Side-chain edits in a minibinder for bacteriophage f237 ORF10

The target is bacteriophage f237 ORF10, from Rheinheimera.

Target sequence: MFSADMLAELKKAKGYSKDAEILEVLPKSTRSIVSEIKSGKRHLTEEQALFIAHECGLNVQWVLVQLAEETAKTEEAKTVWHDLAKKIRRSATAALLAVIVIFGGLNQNSEPSALGV

Starting binder sequence: QSSASAEKEEIIRLIKKLIEKVADDPEEARLLKKALKIVKKAGGKDERAMKMLLKIVKELLAQ

All structures and effects here are computed, not measured, with each effect taken from a comparison of how predicted interfaces score.

The first mutant changes binder Leu31 to Val and Glu59 to Leu. In the starting design, which serves as the reference, Leu31 in helix 2 rests on target Thr93, Ala94 and Leu97, while Glu59 in helix 3 grazes target Gly57 and Leu58. Predicted binding is about the same, and the reference stays. The shorter valine gives up Ala94, and Leu59 remains marginal, suggesting that neither change disturbs anything essential.

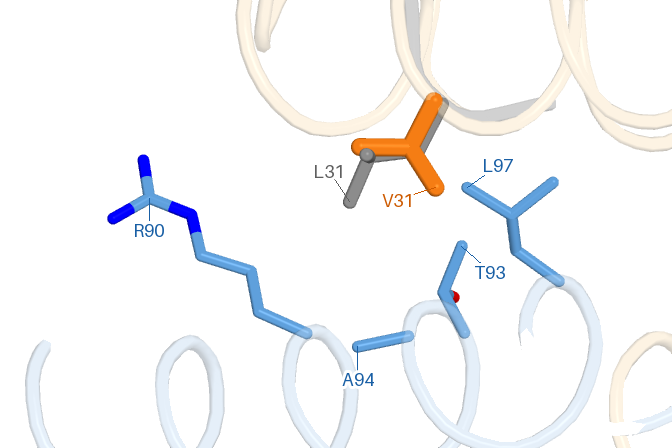
Binder Leu31 to Val is shown near target Thr93, Ala94 and Leu97, with the old side chain gray, the new one orange and target residues blue. In every panel, a dashed line is a polar contact in that particular model; some don't hold up in repeat predictions, and the text doesn't count them.

Two edits in binder helix 3 follow, Leu60 to Tyr and Ala62 to His. Leu60 lies against target Thr93, and Ala62 only brushes target Glu9 and Leu58. This mutant is predicted to bind far worse. It has no reliable placement on the target; a bulky ring at position 60 may crowd the target helix, though the histidine could also contribute.

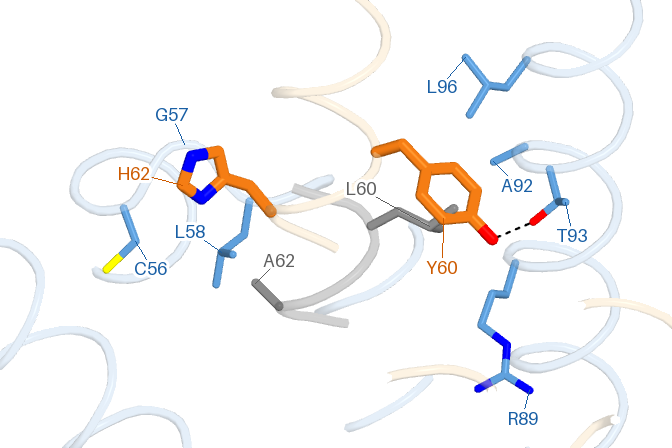
Binder Leu60 to Tyr and Ala62 to His appear with target Leu58, Arg89, Thr93 and Leu96.

The next mutant reverses two charges in binder helix 2, Glu28 to Lys and Lys34 to Glu. Glu28 forms a salt bridge with target Arg89 and a hydrogen bond with target Thr93, while Lys34 leans on target Leu97. By the score, the result is far inferior. Its binding mode is uncertain, but a lysine facing Arg89 would plausibly turn attraction into repulsion.

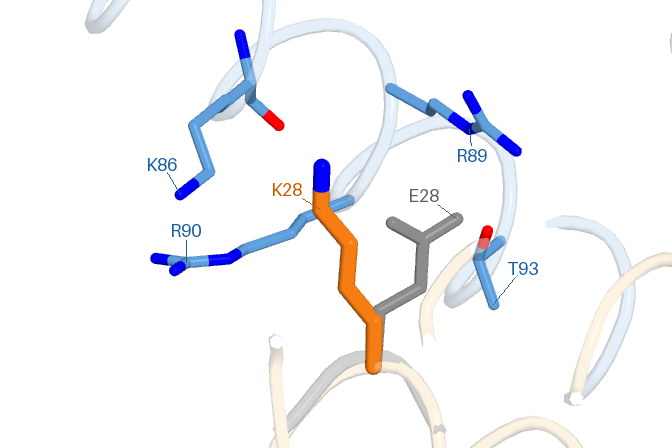
Binder Glu28 to Lys is overlaid on the reference pose beside target Arg89, Arg90 and Thr93.

Lys34 to Glu is then paired with Leu18 to Tyr. Unlike Lys34 on target Leu97, binder Leu18 in helix 1 has no steady partner across the interface. The mutant is predicted to bind far worse, with no dependable pose. Tyrosine might upset the binder's own packing, but its effect cannot be separated from the charge reversal.

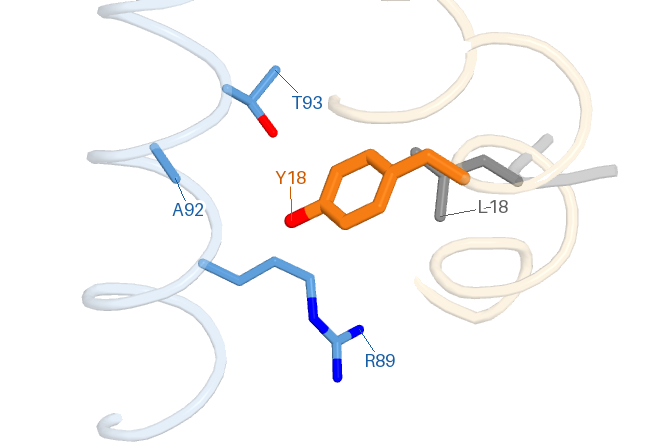
Binder Leu18 to Tyr is shown with target Arg89, Ala92 and Thr93.

Another mutant combines Lys34 to Trp, at the same contact with target Leu97, and Ala42 to Thr, in a binder loop that skims target Asn107. It is inferior by the score. Trp34 still meets only Leu97, and Thr42 merely grazes target Gly104 and Asn107. The added bulk buys no firm new partner, but the contacts leave the decline unexplained.

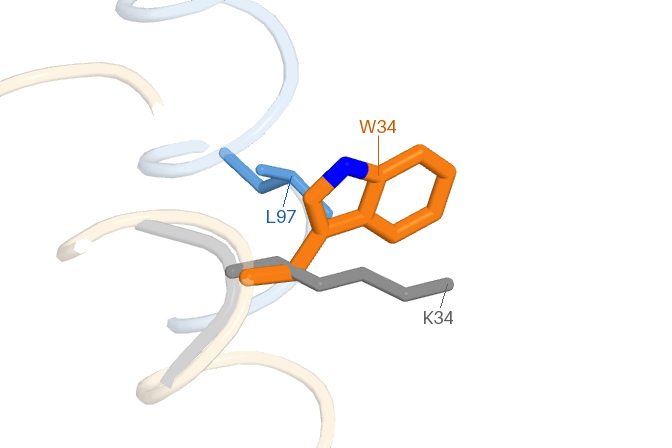
Binder Lys34 to Trp is drawn beside target Leu97.

Asp25 to Glu comes next, together with Leu31 to Val. Asp25, in a binder loop, makes a salt bridge with target Arg90, and Leu31 covers target Thr93, Ala94 and Leu97. The pair is predicted to bind worse. Val31 again loses Ala94, while Glu25 keeps Arg90 and adds a salt bridge to target Lys86. Since the valine was tolerated earlier, suspicion leans toward the more flexible glutamate, although its contacts show no fault.

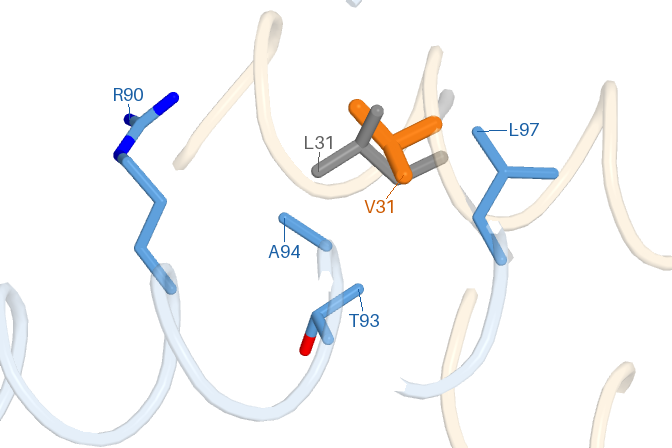
Binder Leu31 to Val is seen against target Arg90, Thr93, Ala94 and Leu97.

The following mutant carries Ala42 to Met and Gln63 to Met. Ala42 hardly reaches target Asn107. Gln63, the binder's last residue, lies on target Trp62 and has hydrogen bonds with target Asn59 and Arg89. The mutant is predicted to bind better and becomes the reference. Met42 settles on target Phe103 and Gly104, while Met63 trades the hydrogen bonds for packing against target Asn59, Trp62, Ile88, Arg89 and Ala92. Flexible nonpolar chains probably bury more surface at both ends of the interface, though their separate shares are unknown.

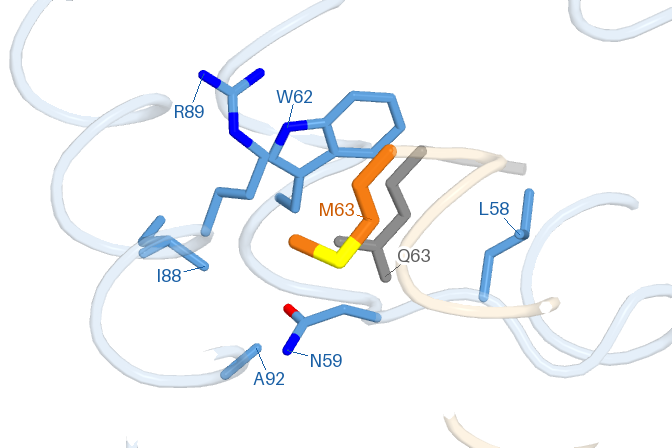
Binder Gln63 to Met is shown among target Asn59, Trp62, Ile88, Arg89 and Ala92.

With both methionines in place, Ile56 to Val and Val57 to Tyr alter neighbors in binder helix 3 that each touch target Leu96. The score ranks this mutant far inferior. Both new residues still meet Leu96, and Tyr57 also reaches target Ile100. The ring may be too large for this space, and the smaller valine may fill its own less well.

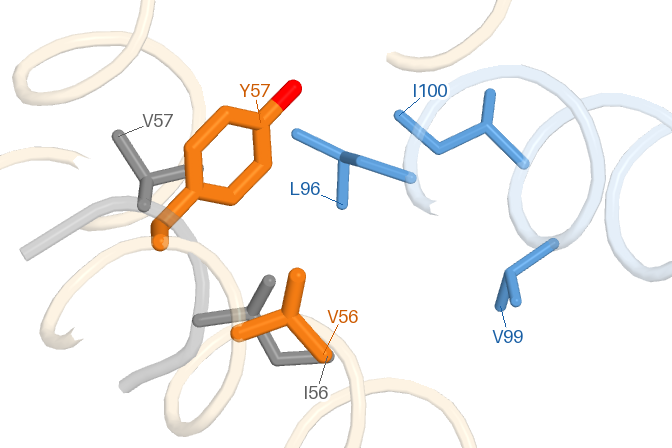
Binder Val57 to Tyr and Ile56 to Val appear with target Leu96, Val99 and Ile100.

Glu28 to Asp is tried with Leu53 to Asn. Binder Glu28 engages target Arg89, Arg90 and Thr93, while Leu53 in helix 3 nestles among target Val99, Ile100 and Phe103. Predicted binding is far worse, and no pose can be trusted. Aspartate keeps the charge but may lack the reach, and asparagine would put a polar amide in an oily patch; either could account for the loss.

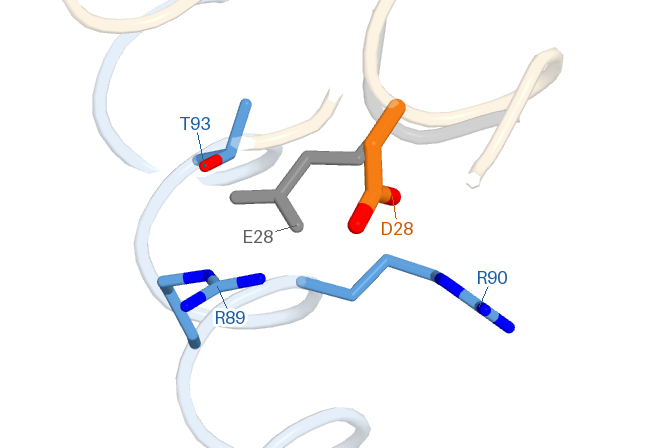
Binder Glu28 to Asp is superimposed on the reference pose near target Arg89, Arg90 and Thr93.

In the next mutant, Glu28 to Tyr and Leu32 to Asp replace two binder residues that touch target Thr93, the first also paired with target Arg89. It proves far inferior by the score. The modelled complex is unreliable, but tyrosine cannot form the salt bridge, and aspartate would bring charge to a spot that held a nonpolar chain.

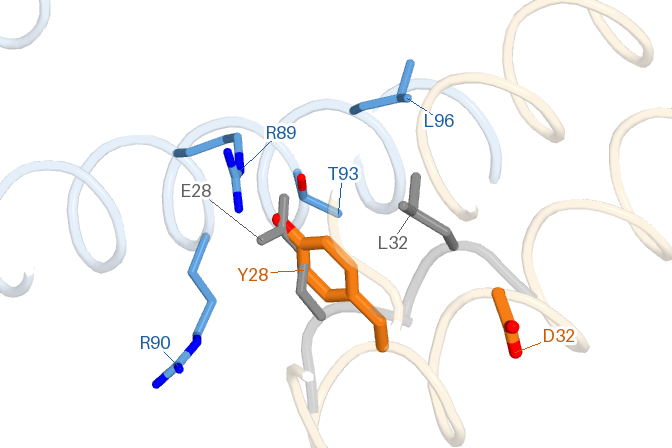
Binder Glu28 to Tyr and Leu32 to Asp are laid onto the reference pose with target Arg89, Thr93 and Leu96.

Leu60 to Tyr returns, now with Ile38 to Leu. Binder Leu60 sits on target Ala92 and Thr93, and Ile38 in helix 2 on target Ile100. The mutant is predicted to bind far worse. Leu38 keeps its partner, and Tyr60 adds contact with target Arg89 and a hydrogen bond to Thr93. However, binder Met63 loses target Ile88 and Arg89, and binder Leu31 loses target Ala94. The ring probably displaces other contacts, which would fit both mutants that carry it.

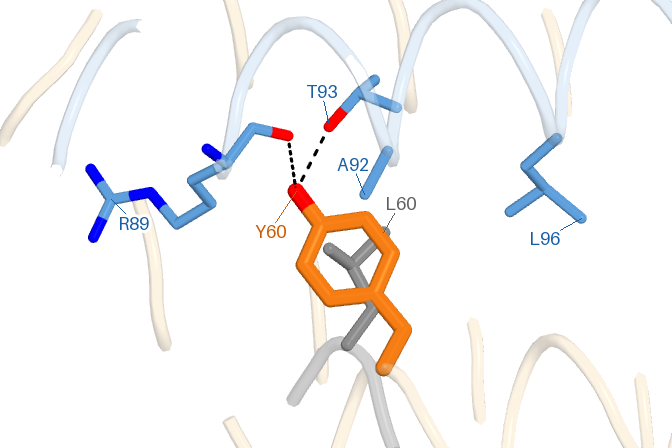
Binder Leu60 to Tyr is shown beside target Arg89, Ala92, Thr93 and Leu96.

Ala35 to Ser and Val39 to Leu both fall in binder helix 2, where Ala35 skims target Leu97 and Ile100, and Val39 presses on Ile100. The score is essentially unchanged, so neither edit is kept. Ser35 stays marginal, Leu39 loosens its hold on Ile100, and binder Leu60 picks up target Leu96. These small shifts may offset one another.

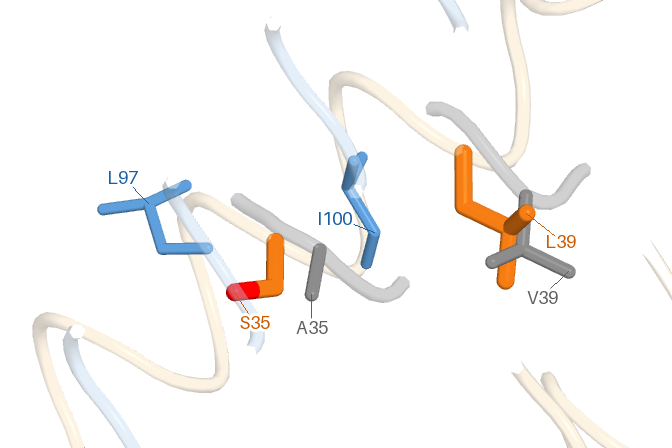
Binder Ala35 to Ser and Val39 to Leu are drawn with target Leu97 and Ile100.

Asp25 to Arg and Glu27 to Tyr then replace two binder acids, each salt-bridged to target Arg90. This combination is far inferior by the score and yields no convincing pose. The likely reason is electrostatic, since Arg90 loses both partners and faces another positive charge.

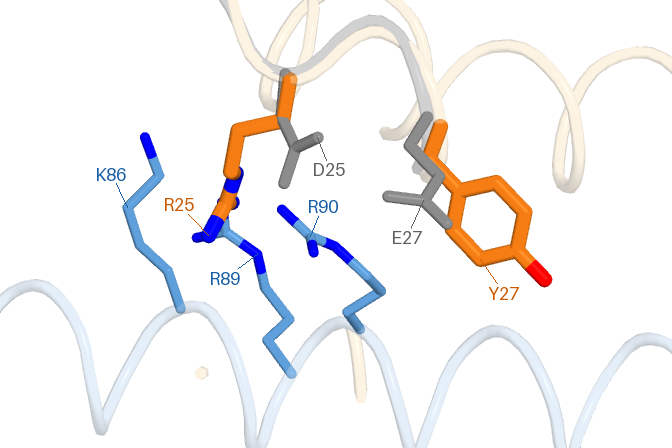
Binder Asp25 to Arg and Glu27 to Tyr are overlaid on the reference pose near target Lys86, Arg89 and Arg90.

The next pair is Asp25 to Tyr, at that same salt bridge, and Ala49 to Ile, where binder helix 3 meets target Phe103. The mutant is predicted to bind about equally well, leaving the reference in place. Tyr25 gives up Arg90 to lie on target Lys86, and Ile49 keeps Phe103. Elsewhere, binder Glu28 loses target Thr93 and binder Leu53 loses Phe103. The Asp25 salt bridge thus seems dispensable here, perhaps because the new packing compensates.

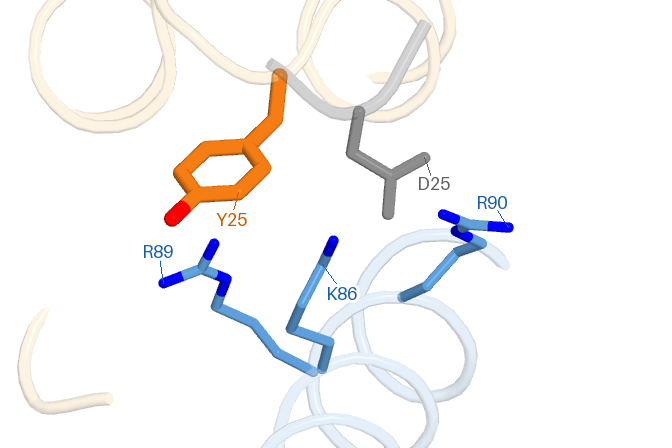
Binder Asp25 to Tyr appears with target Lys86, Arg89 and Arg90.

Ile56 to Met is combined with Ala62 to Lys. Binder Ile56 contacts target Leu96, whereas Ala62 just brushes target Glu9, Leu58 and Trp62. Superior by the score, this mutant becomes the reference, with both edits carried forward. Met56 spans target Leu96 and Val99, and Lys62 lies along Leu58 and hydrogen-bonds to the backbone of target Cys56. Both longer chains appear to reach surface their predecessors missed, so neither can take sole credit.

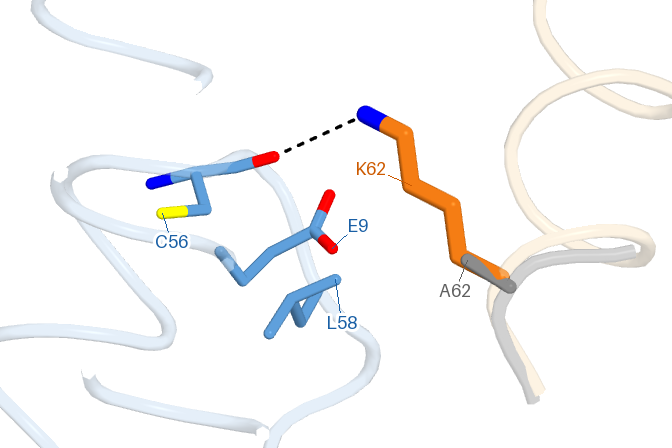
Binder Ala62 to Lys is shown with target Glu9, Cys56 and Leu58.

Lys41 to Leu and Met52 to Leu follow. Lys41, in binder helix 2, makes no lasting target contact, and Met52 in helix 3 rests on target Phe103. Predicted binding hardly moves, and the edits are dropped. Leu41 also finds no partner and Leu52 keeps Phe103, while binder Leu31 slips off target Ala94. Either nonpolar chain apparently serves at position 52.

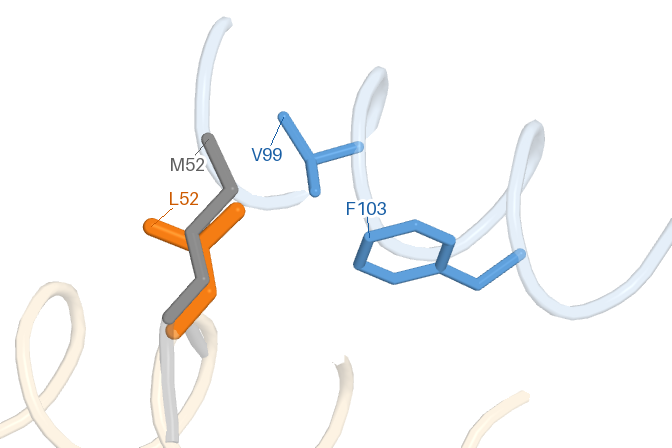
Binder Met52 to Leu is drawn beside target Val99 and Phe103.

A further mutant joins Leu32 to Asp with Met56 to Val. Binder Leu32 lies on target Thr93, and Met56 on target Leu96 and Val99. It is predicted to bind worse. Asp32 scarcely reaches Thr93, and Val56 loses Val99. Binder Glu28 and Leu31 gain contacts with target Arg90, but respectively lose the salt bridge to target Arg89 and the packing on target Ala94. Thinner nonpolar packing and this rearrangement probably both count.

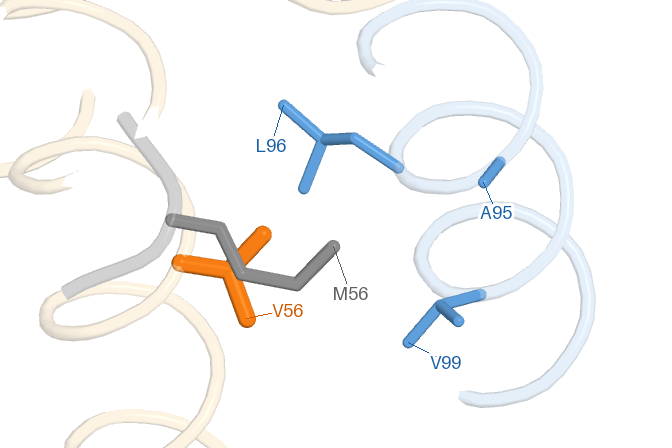
Binder Met56 to Val is shown with target Ala95, Leu96 and Val99.

Met56 to Val is also tried with Lys34 to Glu, changing the binder's contacts with target Leu96 and Val99 and with target Leu97, respectively. The score finds this mutant inferior. Glu34 stays on Leu97, while Val56 again misses Val99, a plausible cost. Every mutant with Glu34 has declined, but always alongside another edit, and its contacts offer no reason.

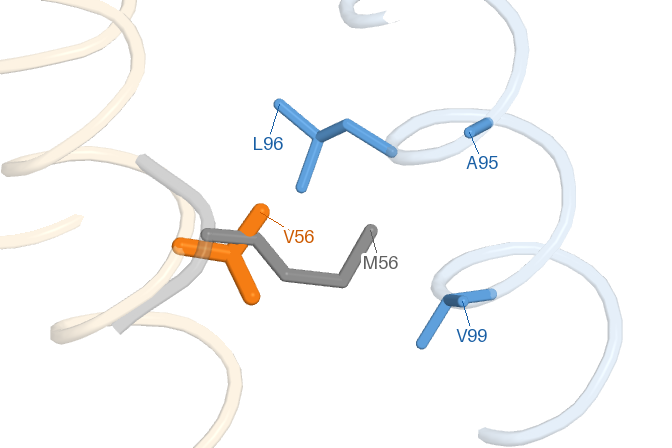
Binder Met56 to Val is again seen near target Ala95, Leu96 and Val99.

Leu32 to Tyr and Met56 to Glu alter the binder residues lying on target Thr93 and on target Leu96 and Val99, respectively. The mutant is predicted to bind far worse. Tyr32 keeps Thr93 and adds a hydrogen bond to it, but Glu56 only grazes Leu96. Binder Leu53 also loses Val99, and binder Leu31 loses target Ala94. A carboxylate probably suits this nonpolar patch poorly, though the tyrosine's bulk may share the blame.

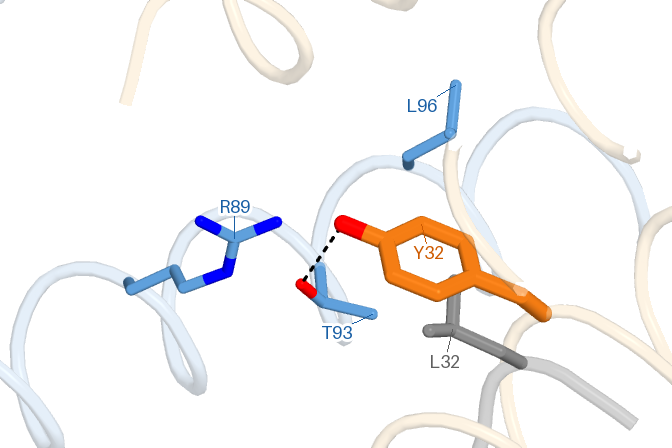
Binder Leu32 to Tyr appears with target Arg89, Thr93 and Leu96.

The best design overall carries Ala42 to Met, Ile56 to Met, Ala62 to Lys and Gln63 to Met. It is predicted to bind far better than the start, with a confidently modelled interface.

Final binder sequence: QSSASAEKEEIIRLIKKLIEKVADDPEEARLLKKALKIVKKMGGKDERAMKMLLKMVKELLKM

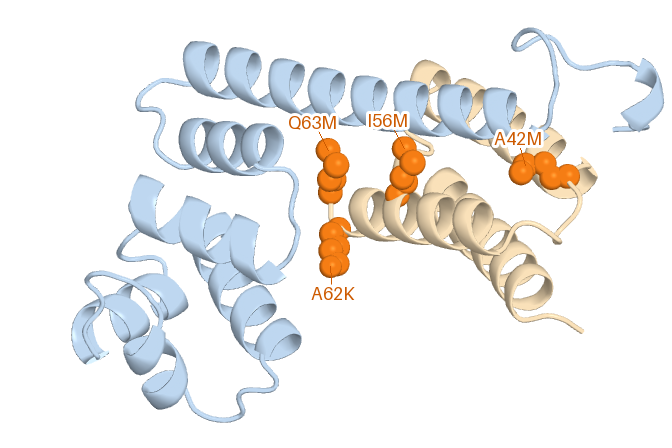
The whole final complex has the target in pale blue, the binder in pale orange and the side chains that differ from the start as orange spheres.

The predictions favor a binder that covers the target helix from Thr93 to Phe103 with aliphatic side chains. Binder Leu31, Leu32, Ile38 and Val39 line it from helix 2, and Met52, Leu53, Val57 and Leu60 from helix 3, with modest nonpolar swaps tolerated at 31, 39, 49 and 52. Toward the target's basic residues, the predictions favor acid, above all binder Glu28 opposite target Arg89, while binder Asp25 opposite target Arg90 is more negotiable. They also favor long, flexible chains on the binder: Met42 at target Phe103, Met56 across target Leu96 and Val99, Met63 by target Trp62 and Ile88, and Lys62 at the backbone of target Cys56.

Although all the evidence comes from paired edits, it argues against positive charge at binder positions 25 and 28, tyrosine at 57 or 60, polar or acidic residues at 32, 53 and 56, shortening residue 56, and replacing Lys34 with glutamate or tryptophan. In these predictions an extra hydrogen bond or salt bridge is no guarantee of improvement, and the favored designs extend the packing while preserving what is already there.